# Reading a binder interface on a bacterial cupin-type protein, one round at a time

The residue that stands out on this target is a tryptophan, the only one in its sequence. It lies on a strand beside arginines, with greasy side chains, histidines and acidic residues elsewhere in the site. The target is the Cupin type-2 domain-containing protein from Bacteria; cupins are small barrel-shaped folds built from strands.

Target sequence: MELPKVNLKEVPVQHQKWGDGRYDRKRRHVSVALGNTREKRHPFDVEFTVIAPGHYNCPHHAHSRMSEFFIVVSGQGRVERNDDVFEIGPGDCFIQHSGTFHHILNTSETEELSFYIIADEVDGCELTINRP

The binder is a 79-residue miniprotein.

Starting design: QYTIKNEEDLDKIAKELLQKAIKKAKETGDSSVGYLDDKGVPKDVKGRVFFLMEELGMTFDQALKMAKKSLRDFLNLFR

In silico complex, binder last:
Amino acid sequence: MELPKVNLKEVPVQHQKWGDGRYDRKRRHVSVALGNTREKRHPFDVEFTVIAPGHYNCPHHAHSRMSEFFIVVSGQGRVERNDDVFEIGPGDCFIQHSGTFHHILNTSETEELSFYIIADEVDGCELTINRP
Amino acid sequence: QYTIKNEEDLDKIAKELLQKAIKKAKETGDSSVGYLDDKGVPKDVKGRVFFLMEELGMTFDQALKMAKKSLRDFLNLFR
Repeated sequence: MELPKVNLKEVPVQHQKWGDGRYDRKRRHVSVALGNTREKRHPFDVEFTVIAPGHYNCPHHAHSRMSEFFIVVSGQGRVERNDDVFEIGPGDCFIQHSGTFHHILNTSETEELSFYIIADEVDGCELTINRP
Repeated sequence: QYTIKNEEDLDKIAKELLQKAIKKAKETGDSSVGYLDDKGVPKDVKGRVFFLMEELGMTFDQALKMAKKSLRDFLNLFR
């Protein structure tokens, strides 16, 4: 049975540290907590992600079909999106359209960077990893 | 640069990287690499573990755990 709502405090934390110290993030898989399963797929996959100071979210990459919408809640960061580079902070919203290479860095030495990610649940998506 | 559409793509990339590492080990005579035997042939560790460690910077334990997971779980690392 699908829950009517969850609070972030109720959603289990997945802590991922990898990439020779380049990636350190804590993820709350909100859609999973709300009943997103293979059998009853939501149209979107939603998570709340916290990036440790001075770390990237993950390698520089692109998805061929999936688009990802970001809502920054706290902290400061820098996004590389194809050839563009821009800074992000609380309240900023941006979209990584399918086919967009991107890289997200927490630029603070002391503060966490947090944001929601809302991604379409699509099949047949190709992943291209460009660089760390 | 790696493009991964399915499990076969991941396996192909991992195999190519492992074959490249085997060739290098034979040229230098270094048989101490944990994934290769004395002839430079991969032991019981799959090419996926090698790829995850060498190209994505996972520890052996992380790479082994991830290598057993689905393609969907692997792709979920990238947001």

The tryptophan is the target's Trp18. In the starting model, the binder meets the site with two main stretches. Its first strand pairs with target residues Leu127 and Ile129, and its last helix and C-terminal tail cover Trp18, Arg27 and a patch around His61. The tail's last residue, Arg79, faces the target's Asp45, Glu47 and Glu68.

All the structures and outcomes below are computed predictions from models; none has been measured in an experiment.

Each round changes the running best, and its mutations are kept only if the result ranks higher.

1. The first round combines Glu7→Asp/Val45→Thr/Gly47→Ala, and it scores far above the starting design. All three mutations are kept. Residue 7 is on the binder's first helix, and 45 and 47 are on its third. None has a steady contact with the target before or after, and the only change at the interface is that Arg79 stops packing on the target's Ile117. The contacts therefore don't explain the gain. Alanine generally suits a helix better than glycine, which may help the binder's own fold, but the three changes can't be separated.

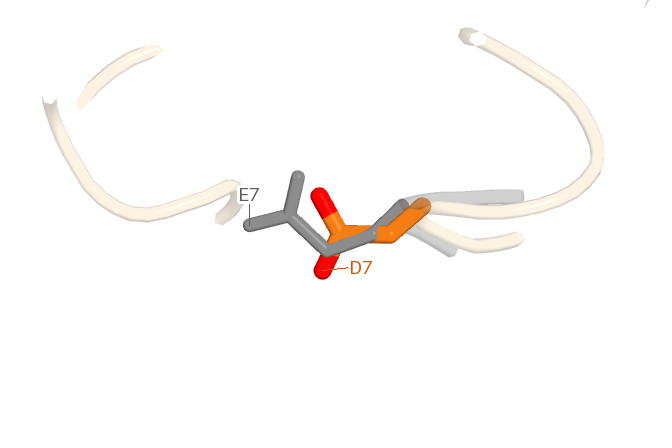
Glu7→Asp on the binder, old side chain in gray and new one in orange; target residues would be blue, but none is close enough to be drawn. Only one of the repeated predictions is pictured each time, with dashes for its possible hydrogen bonds; the text goes by what most predictions agree on, which may be fewer bonds.

2. Next come Ile4→Tyr/Asn76→Glu/Phe78→Ser, and the trio ranks far lower than the running best. Before the change, Ile4 pairs through its backbone with the target's Leu127, Asn76 hydrogen-bonds to Arg27, and Phe78 packs on Trp18, Pro59, His61, Leu127 and Ile129. The model can't place the new version reliably, so its contacts can't be read. A likely contributor is serine, which is too small and polar to replace phenylalanine's greasy surface.

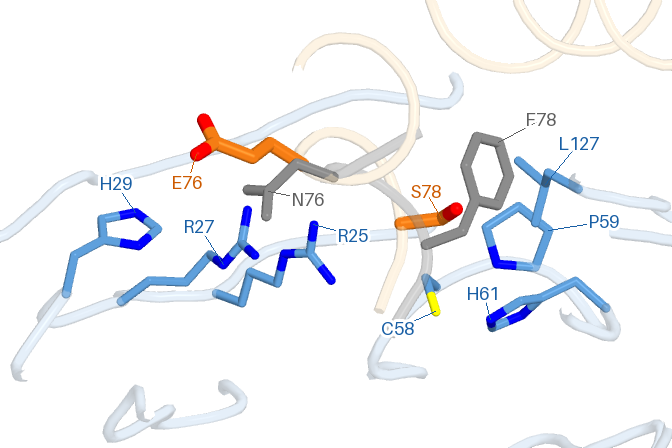
Phe78→Ser and Asn76→Glu, with the target's Arg25, Arg27, His29, Cys58, Pro59, His61 and Leu127.

3. Val33→Phe/Gln62→Glu/Asn76→Phe is inferior to the running best by the score. Val33, on helix 2, touches nothing on the target in either form. On helix 4, Gln62 loses its side-chain hydrogen bond to the backbone of the target's Lys17 when it becomes glutamate. On the last helix, Phe76 keeps the backbone bond to Arg27 but not the other hydrogen bond Asn76 made there. New packing by the binder's Phe74 on Leu127 and by Arg79 on Ile117 doesn't make up the difference. Phenylalanine's side chain can't hydrogen-bond, which probably costs something beside Arg27.

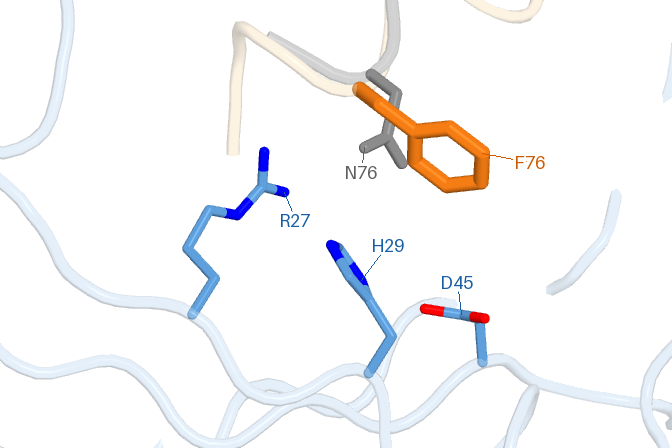
Asn76→Phe, with the target's Arg27, His29 and Asp45.

4. With Gln62→Ser/Leu71→Ile, the design is expected to be a stronger binder than the running best, and both mutations are carried forward. Ser62 gives up the hydrogen bond to the backbone of Lys17, while residue 71, on the last helix, has no steady target contact either way. Elsewhere, the binder's Thr3 now packs on Glu126 and its Gln1 stops packing on Asn130. These small shifts don't account for the improvement, though they suggest the Lys17 bond can be spared.

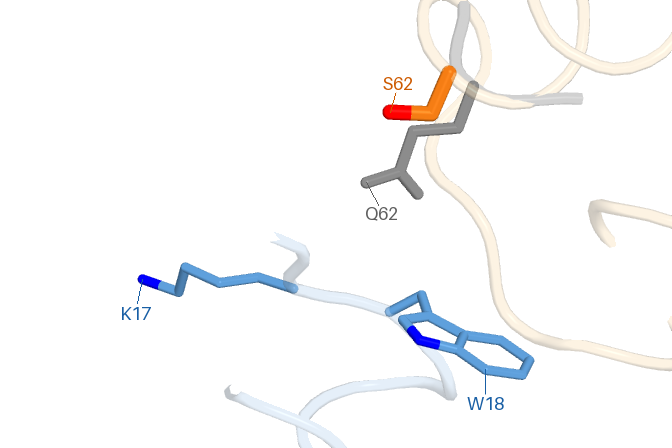
Gln62→Ser, with the target's Lys17 and Trp18.

5. Arg72→Lys/Phe78→Leu scores far below the running best. Lys72 keeps the salt bridge to the target's Glu121. Leu78 still packs on everything Phe78 did, adds Cys58, and gains a backbone hydrogen bond to His61 beside the one to His63. On paper little is missing, so counting contacts alone would mislead here. One plausible reason is that leucine lacks phenylalanine's aromatic ring, though the lysine may share the blame.

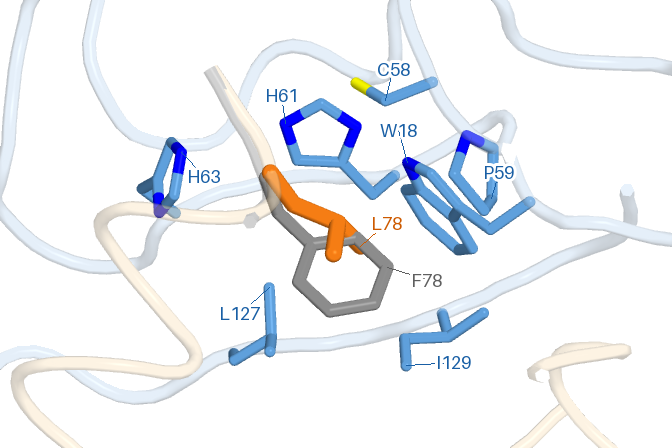
Phe78→Leu, with the target's Trp18, Cys58, Pro59, His61, His63, Leu127 and Ile129.

6. Round six tries Tyr2→Met/Gly57→Pro/Phe74→Tyr, and the result is far inferior by the score. In the running best, Tyr2 on the first strand pairs with the target's Ile129 and packs on it, Gly57 in a loop makes backbone hydrogen bonds with Gly19 and Asp20, and Phe74 only grazes Leu127 and Ile129. The new complex has no dependable pose to compare. Proline lacks a backbone hydrogen that glycine has, so it is probably a poor fit for a spot that works through its backbone.

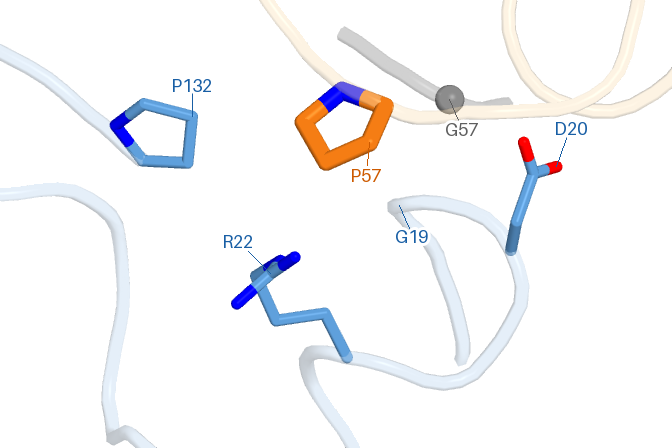
Gly57→Pro, with the target's Gly19, Asp20, Arg22 and Pro132.

7. Asp44→Asn/Phe78→Met is predicted to bind far more weakly than the running best. Residue 44, on helix 3, has no steady target contact in either form. Met78 still packs on the target's Pro59, His61, Leu127 and Ile129 and gains a backbone bond to His61, but it no longer packs on Trp18. Arg79 picks up a salt bridge to Glu47, without rescuing the design. Methionine is greasy but not aromatic, which may be part of the drop.

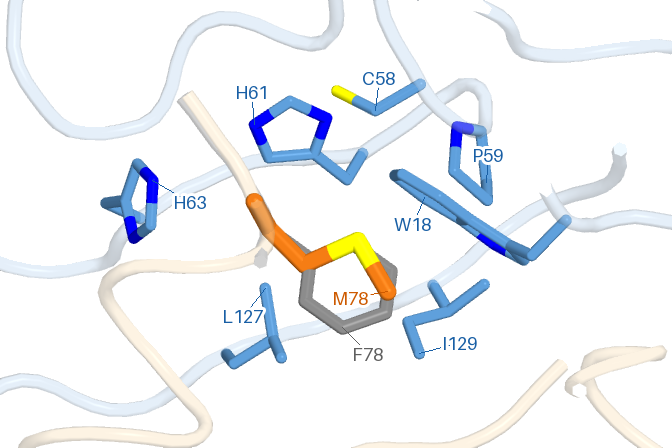
Phe78→Met, with the target's Trp18, Cys58, Pro59, His61, His63, Leu127 and Ile129.

8. For Tyr2→Lys/Leu52→Gly, the ranking drops far below the running best. Lys2 keeps the backbone pairing with the target's Ile129 but loses the packing on it. Residue 52, on helix 3, has no steady target contact before or after. Nearby, however, the binder's Leu56 loses both its packing on Trp18 and its backbone bond to Gly19, and Gly57 loses its own bond to Gly19. A charged lysine is a poor cover for isoleucine, and glycine tends to loosen helices; either could contribute.

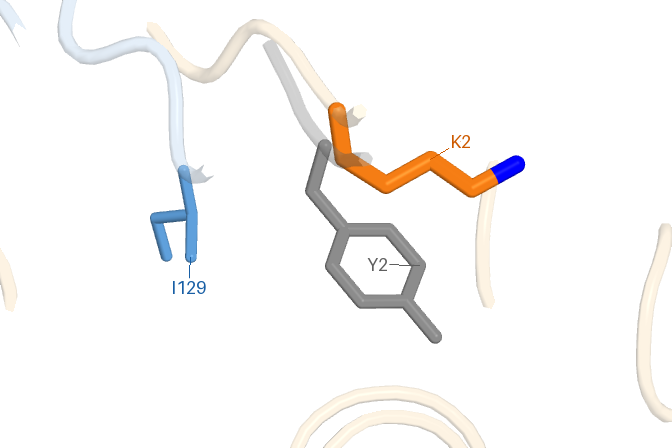
Tyr2→Lys, with the target's Ile129.

9. Phe74→Trp/Leu77→Asp scores below the running best. The swap looks attractive by contact count: Trp74 packs firmly on the target's Leu127 and Ile129, and Asp77 forms salt bridges with Arg25 and Arg27 plus a hydrogen bond to Gln16. But Leu77 had packed on Trp18, and aspartate doesn't. The binder's Leu56 also moves off Trp18 onto Ile129, and the backbone bonds from Leu56 and Gly57 to Gly19 disappear. The new charge pairs probably don't repay the greasy cover lost from Trp18.

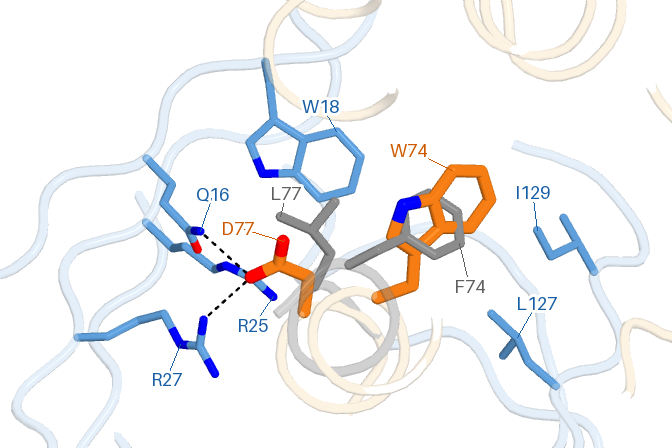
Leu77→Asp and Phe74→Trp, with the target's Gln16, Trp18, Arg25, Arg27, Leu127 and Ile129.

10. Phe74→Leu/Phe78→Tyr comes out far inferior to the running best by the score. Tyrosine is the closest relative of phenylalanine, differing by one hydroxyl, yet the model no longer settles on a trustworthy pose. Phe78 had been packed among the target's Trp18, Pro59, His61, Leu127 and Ile129. The added polar group may be unwelcome in that setting, but the change at 74 came along too.

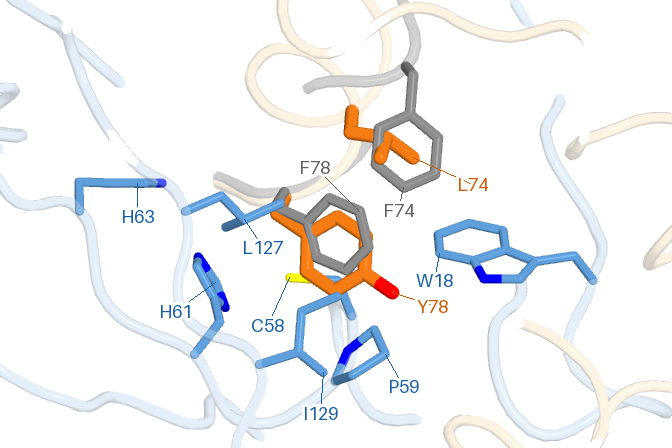
Phe78→Tyr and Phe74→Leu, with the target's Trp18, Cys58, Pro59, His61, His63, Leu127 and Ile129.

11. Tyr2→Asp/Leu56→Gln is expected to be a far weaker binder than the running best. Tyr2 had paired with and packed on the target's Ile129; Leu56, on helix 3, had packed on Trp18 and bonded through its backbone to Gly19. No reliable pose remains. Both mutations put polar side chains where greasier ones had met greasy target residues, which likely hurts, though the two effects can't be split.

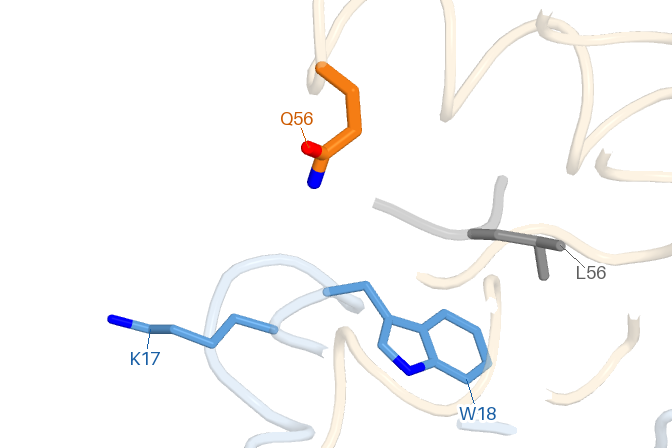
Leu56→Gln, laid onto the earlier design's pose, with the target's Lys17 and Trp18.

12. Gln1→Met/Thr3→Gly/Met58→Gln ranks far below the running best. Met1 packs on the target's Phe101 and Thr128 but drops the hydrogen bond to Asn130. Gly3 loses the hydrogen bond to Thr128 and merely brushes Glu126, Leu127 and Thr128. Gln58 leaves Trp18 for Gly19, where its side chain bonds to the backbone. The binder's Leu56 comes off Trp18 as well, and the backbone bonds from Leu56 and Gly57 to Gly19 are gone. Glycine has no side chain to bond or pack with, a probable part of the loss.

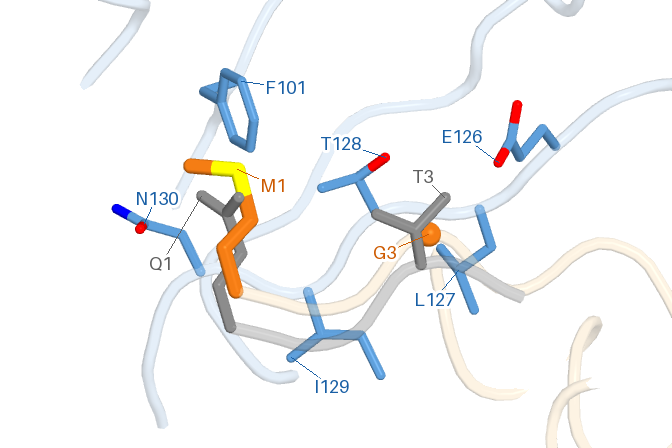
Gln1→Met and Thr3→Gly, with the target's Phe101, Glu126, Leu127, Thr128, Ile129 and Asn130.

13. Met66→Lys/Arg72→Lys/Asn76→Gln falls far short of the running best by the score. Residue 66, on helix 4, has no steady target contact. Lys72 loses the salt bridge to the target's Glu121 this time, while staying close to the like-charged Arg41. Gln76 keeps the backbone bond to Arg27 but not the additional one. Arg79 gains a salt bridge to Glu47, again without rescue. Glutamine has the same amide group as asparagine on a longer chain, so size may matter here.

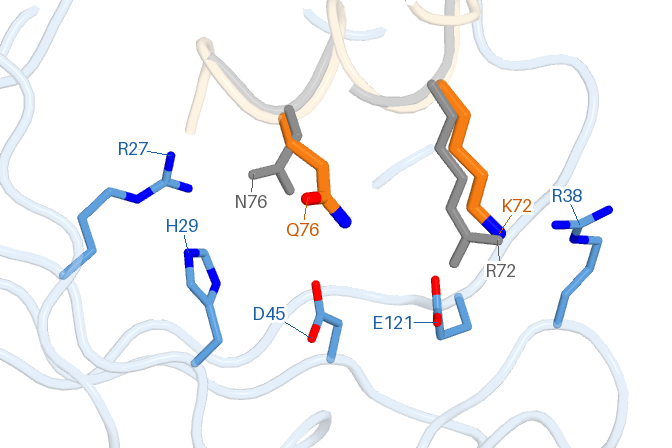
Asn76→Gln and Arg72→Lys, with the target's Arg27, His29, Arg38, Asp45 and Glu121.

14. Thr3→Met/Phe78→His scores far below the running best. Thr3 had hydrogen-bonded to the target's Thr128 and packed on Glu126, and Phe78 had filled its usual patch around Trp18 and His61. The pose is no longer dependable. Histidine is aromatic but more polar than phenylalanine, so a ring alone doesn't seem to be enough, with the caveat that Thr3 changed too.

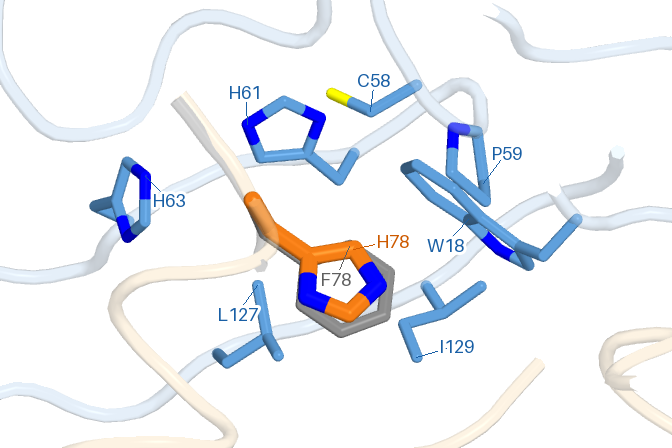
Phe78→His, with the target's Trp18, Cys58, Pro59, His61, His63, Leu127 and Ile129.

15. Gly57→Lys/Leu77→Asn ranks lower than the running best. Lys57 keeps the backbone bonding with the target's Gly19, loses it with Asp20, and packs against both. Asn77 gains a hydrogen bond to Gln16 and keeps its backbone bond to Arg25, but gives up packing on Trp18. As with aspartate, a polar side chain at 77 probably trades away useful greasy cover.

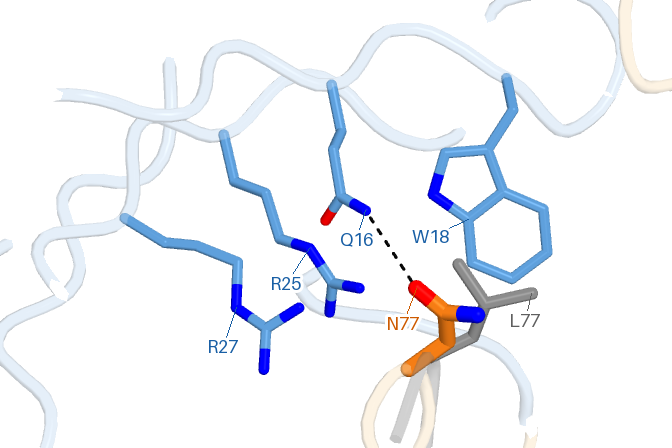
Leu77→Asn, with the target's Gln16, Trp18, Arg25 and Arg27.

16. The combination Ile4→Thr/Arg72→Leu/Phe78→Met is predicted to be a far weaker binder than the running best. It removes Ile4's greasy side chain, the positive charge that pairs with the target's Glu121, and the aromatic ring at 78. The model offers no firm pose. Leucine carries no charge and can't form a salt bridge, which may contribute, but its share of the drop is unknown.

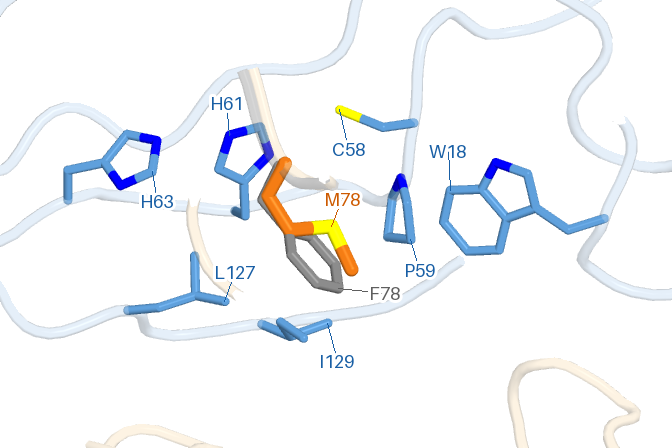
Phe78→Met, with the target's Trp18, Cys58, Pro59, His61, His63, Leu127 and Ile129.

17. Ile4→Tyr/Phe78→Ile is far inferior to the running best by the score. Tyr4 keeps its backbone pairing with the target's Leu127 and adds packing on Leu127 and Ile129. Ile78 retains every contact Phe78 made, and Arg79 adds a salt bridge to Glu47 while losing its packing on Met66. The contacts don't explain the result; the missing aromatic ring at 78 is a reasonable suspect.

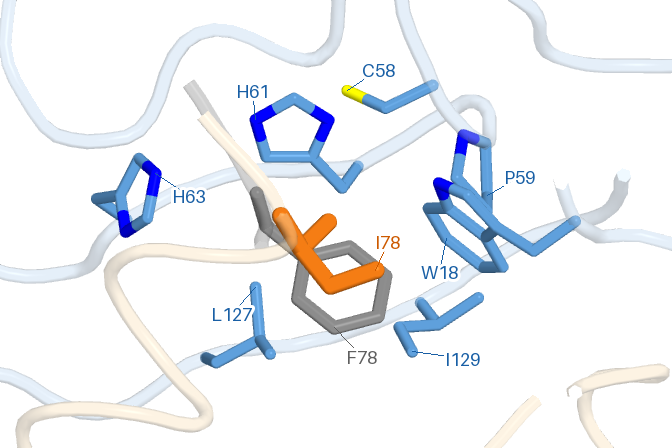
Phe78→Ile, with the target's Trp18, Cys58, Pro59, His61, His63, Leu127 and Ile129.

18. Phe74→Leu/Leu77→His lands far below the running best. Leu74 packs on the target's Leu127, and His77 keeps both the packing on Trp18 and the backbone bond to Arg25. The binder's Asp73 even gains a salt bridge to Arg38. Yet Leu56 shifts from Trp18 to Ile129 and loses its backbone bond to Gly19, and Thr3 leaves Glu126. Histidine's polarity may suit this spot poorly, but the evidence is indirect.

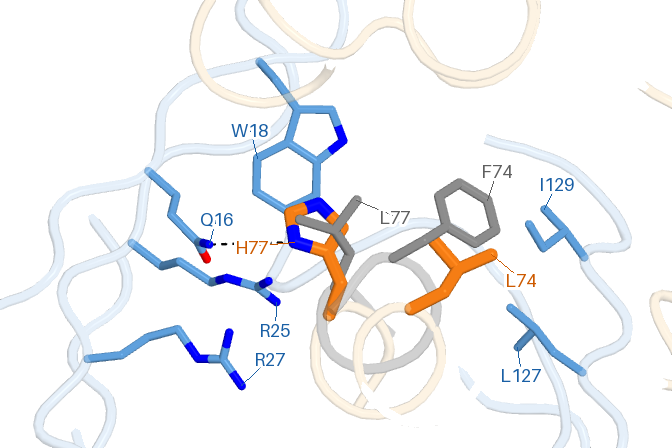
Leu77→His and Phe74→Leu, with the target's Gln16, Trp18, Arg25, Arg27, Leu127 and Ile129.

The overall best is therefore the design from round 4, carrying Glu7→Asp/Val45→Thr/Gly47→Ala/Gln62→Ser/Leu71→Ile. It ranks far higher than the start, and its predicted interface is a confident one.

Final design: QYTIKNDEDLDKIAKELLQKAIKKAKETGDSSVGYLDDKGVPKDTKARVFFLMEELGMTFDSALKMAKKSIRDFLNLFR

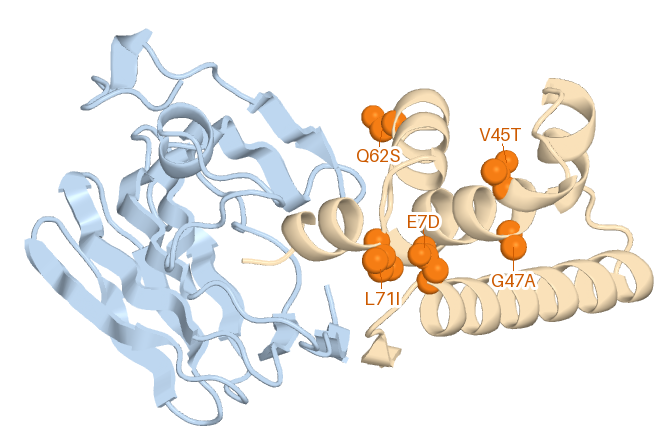
The whole final complex, target in pale blue and binder in pale orange, with the side chains that differ from the start as orange spheres.

What does this target want from a binder? The predictions favor a phenylalanine at 78, covering the target's Trp18, Pro59, His61, Leu127 and Ile129. Serine, leucine, methionine, tyrosine, histidine and isoleucine all rank far lower there, though always alongside other mutations. Around it, they favor greasy side chains at 56, 58 and 77 over Trp18; the polar replacements tried all lose, even when they gain hydrogen bonds or salt bridges. Phe74 makes little contact, yet no version with it replaced does better.

On the first strand, tyrosine at 2 and isoleucine at 4 look worth keeping, as does a small hydrogen-bonding threonine at 3. Gly57 seems best left as glycine, close against the target's Gly19 and Asp20. Asn76 appears to suit Arg27 better than glutamate, phenylalanine or glutamine do, and a positive charge at 72 can pair with Glu121, with arginine the safer choice. Since these losses come from combined mutations, each preference is a lean, not a proof.

Avoid judging a mutation by its contacts alone: several losers keep or add them. Both gains come from positions with little or no target contact, so the binder's own helices are a sensible place to look for improvement.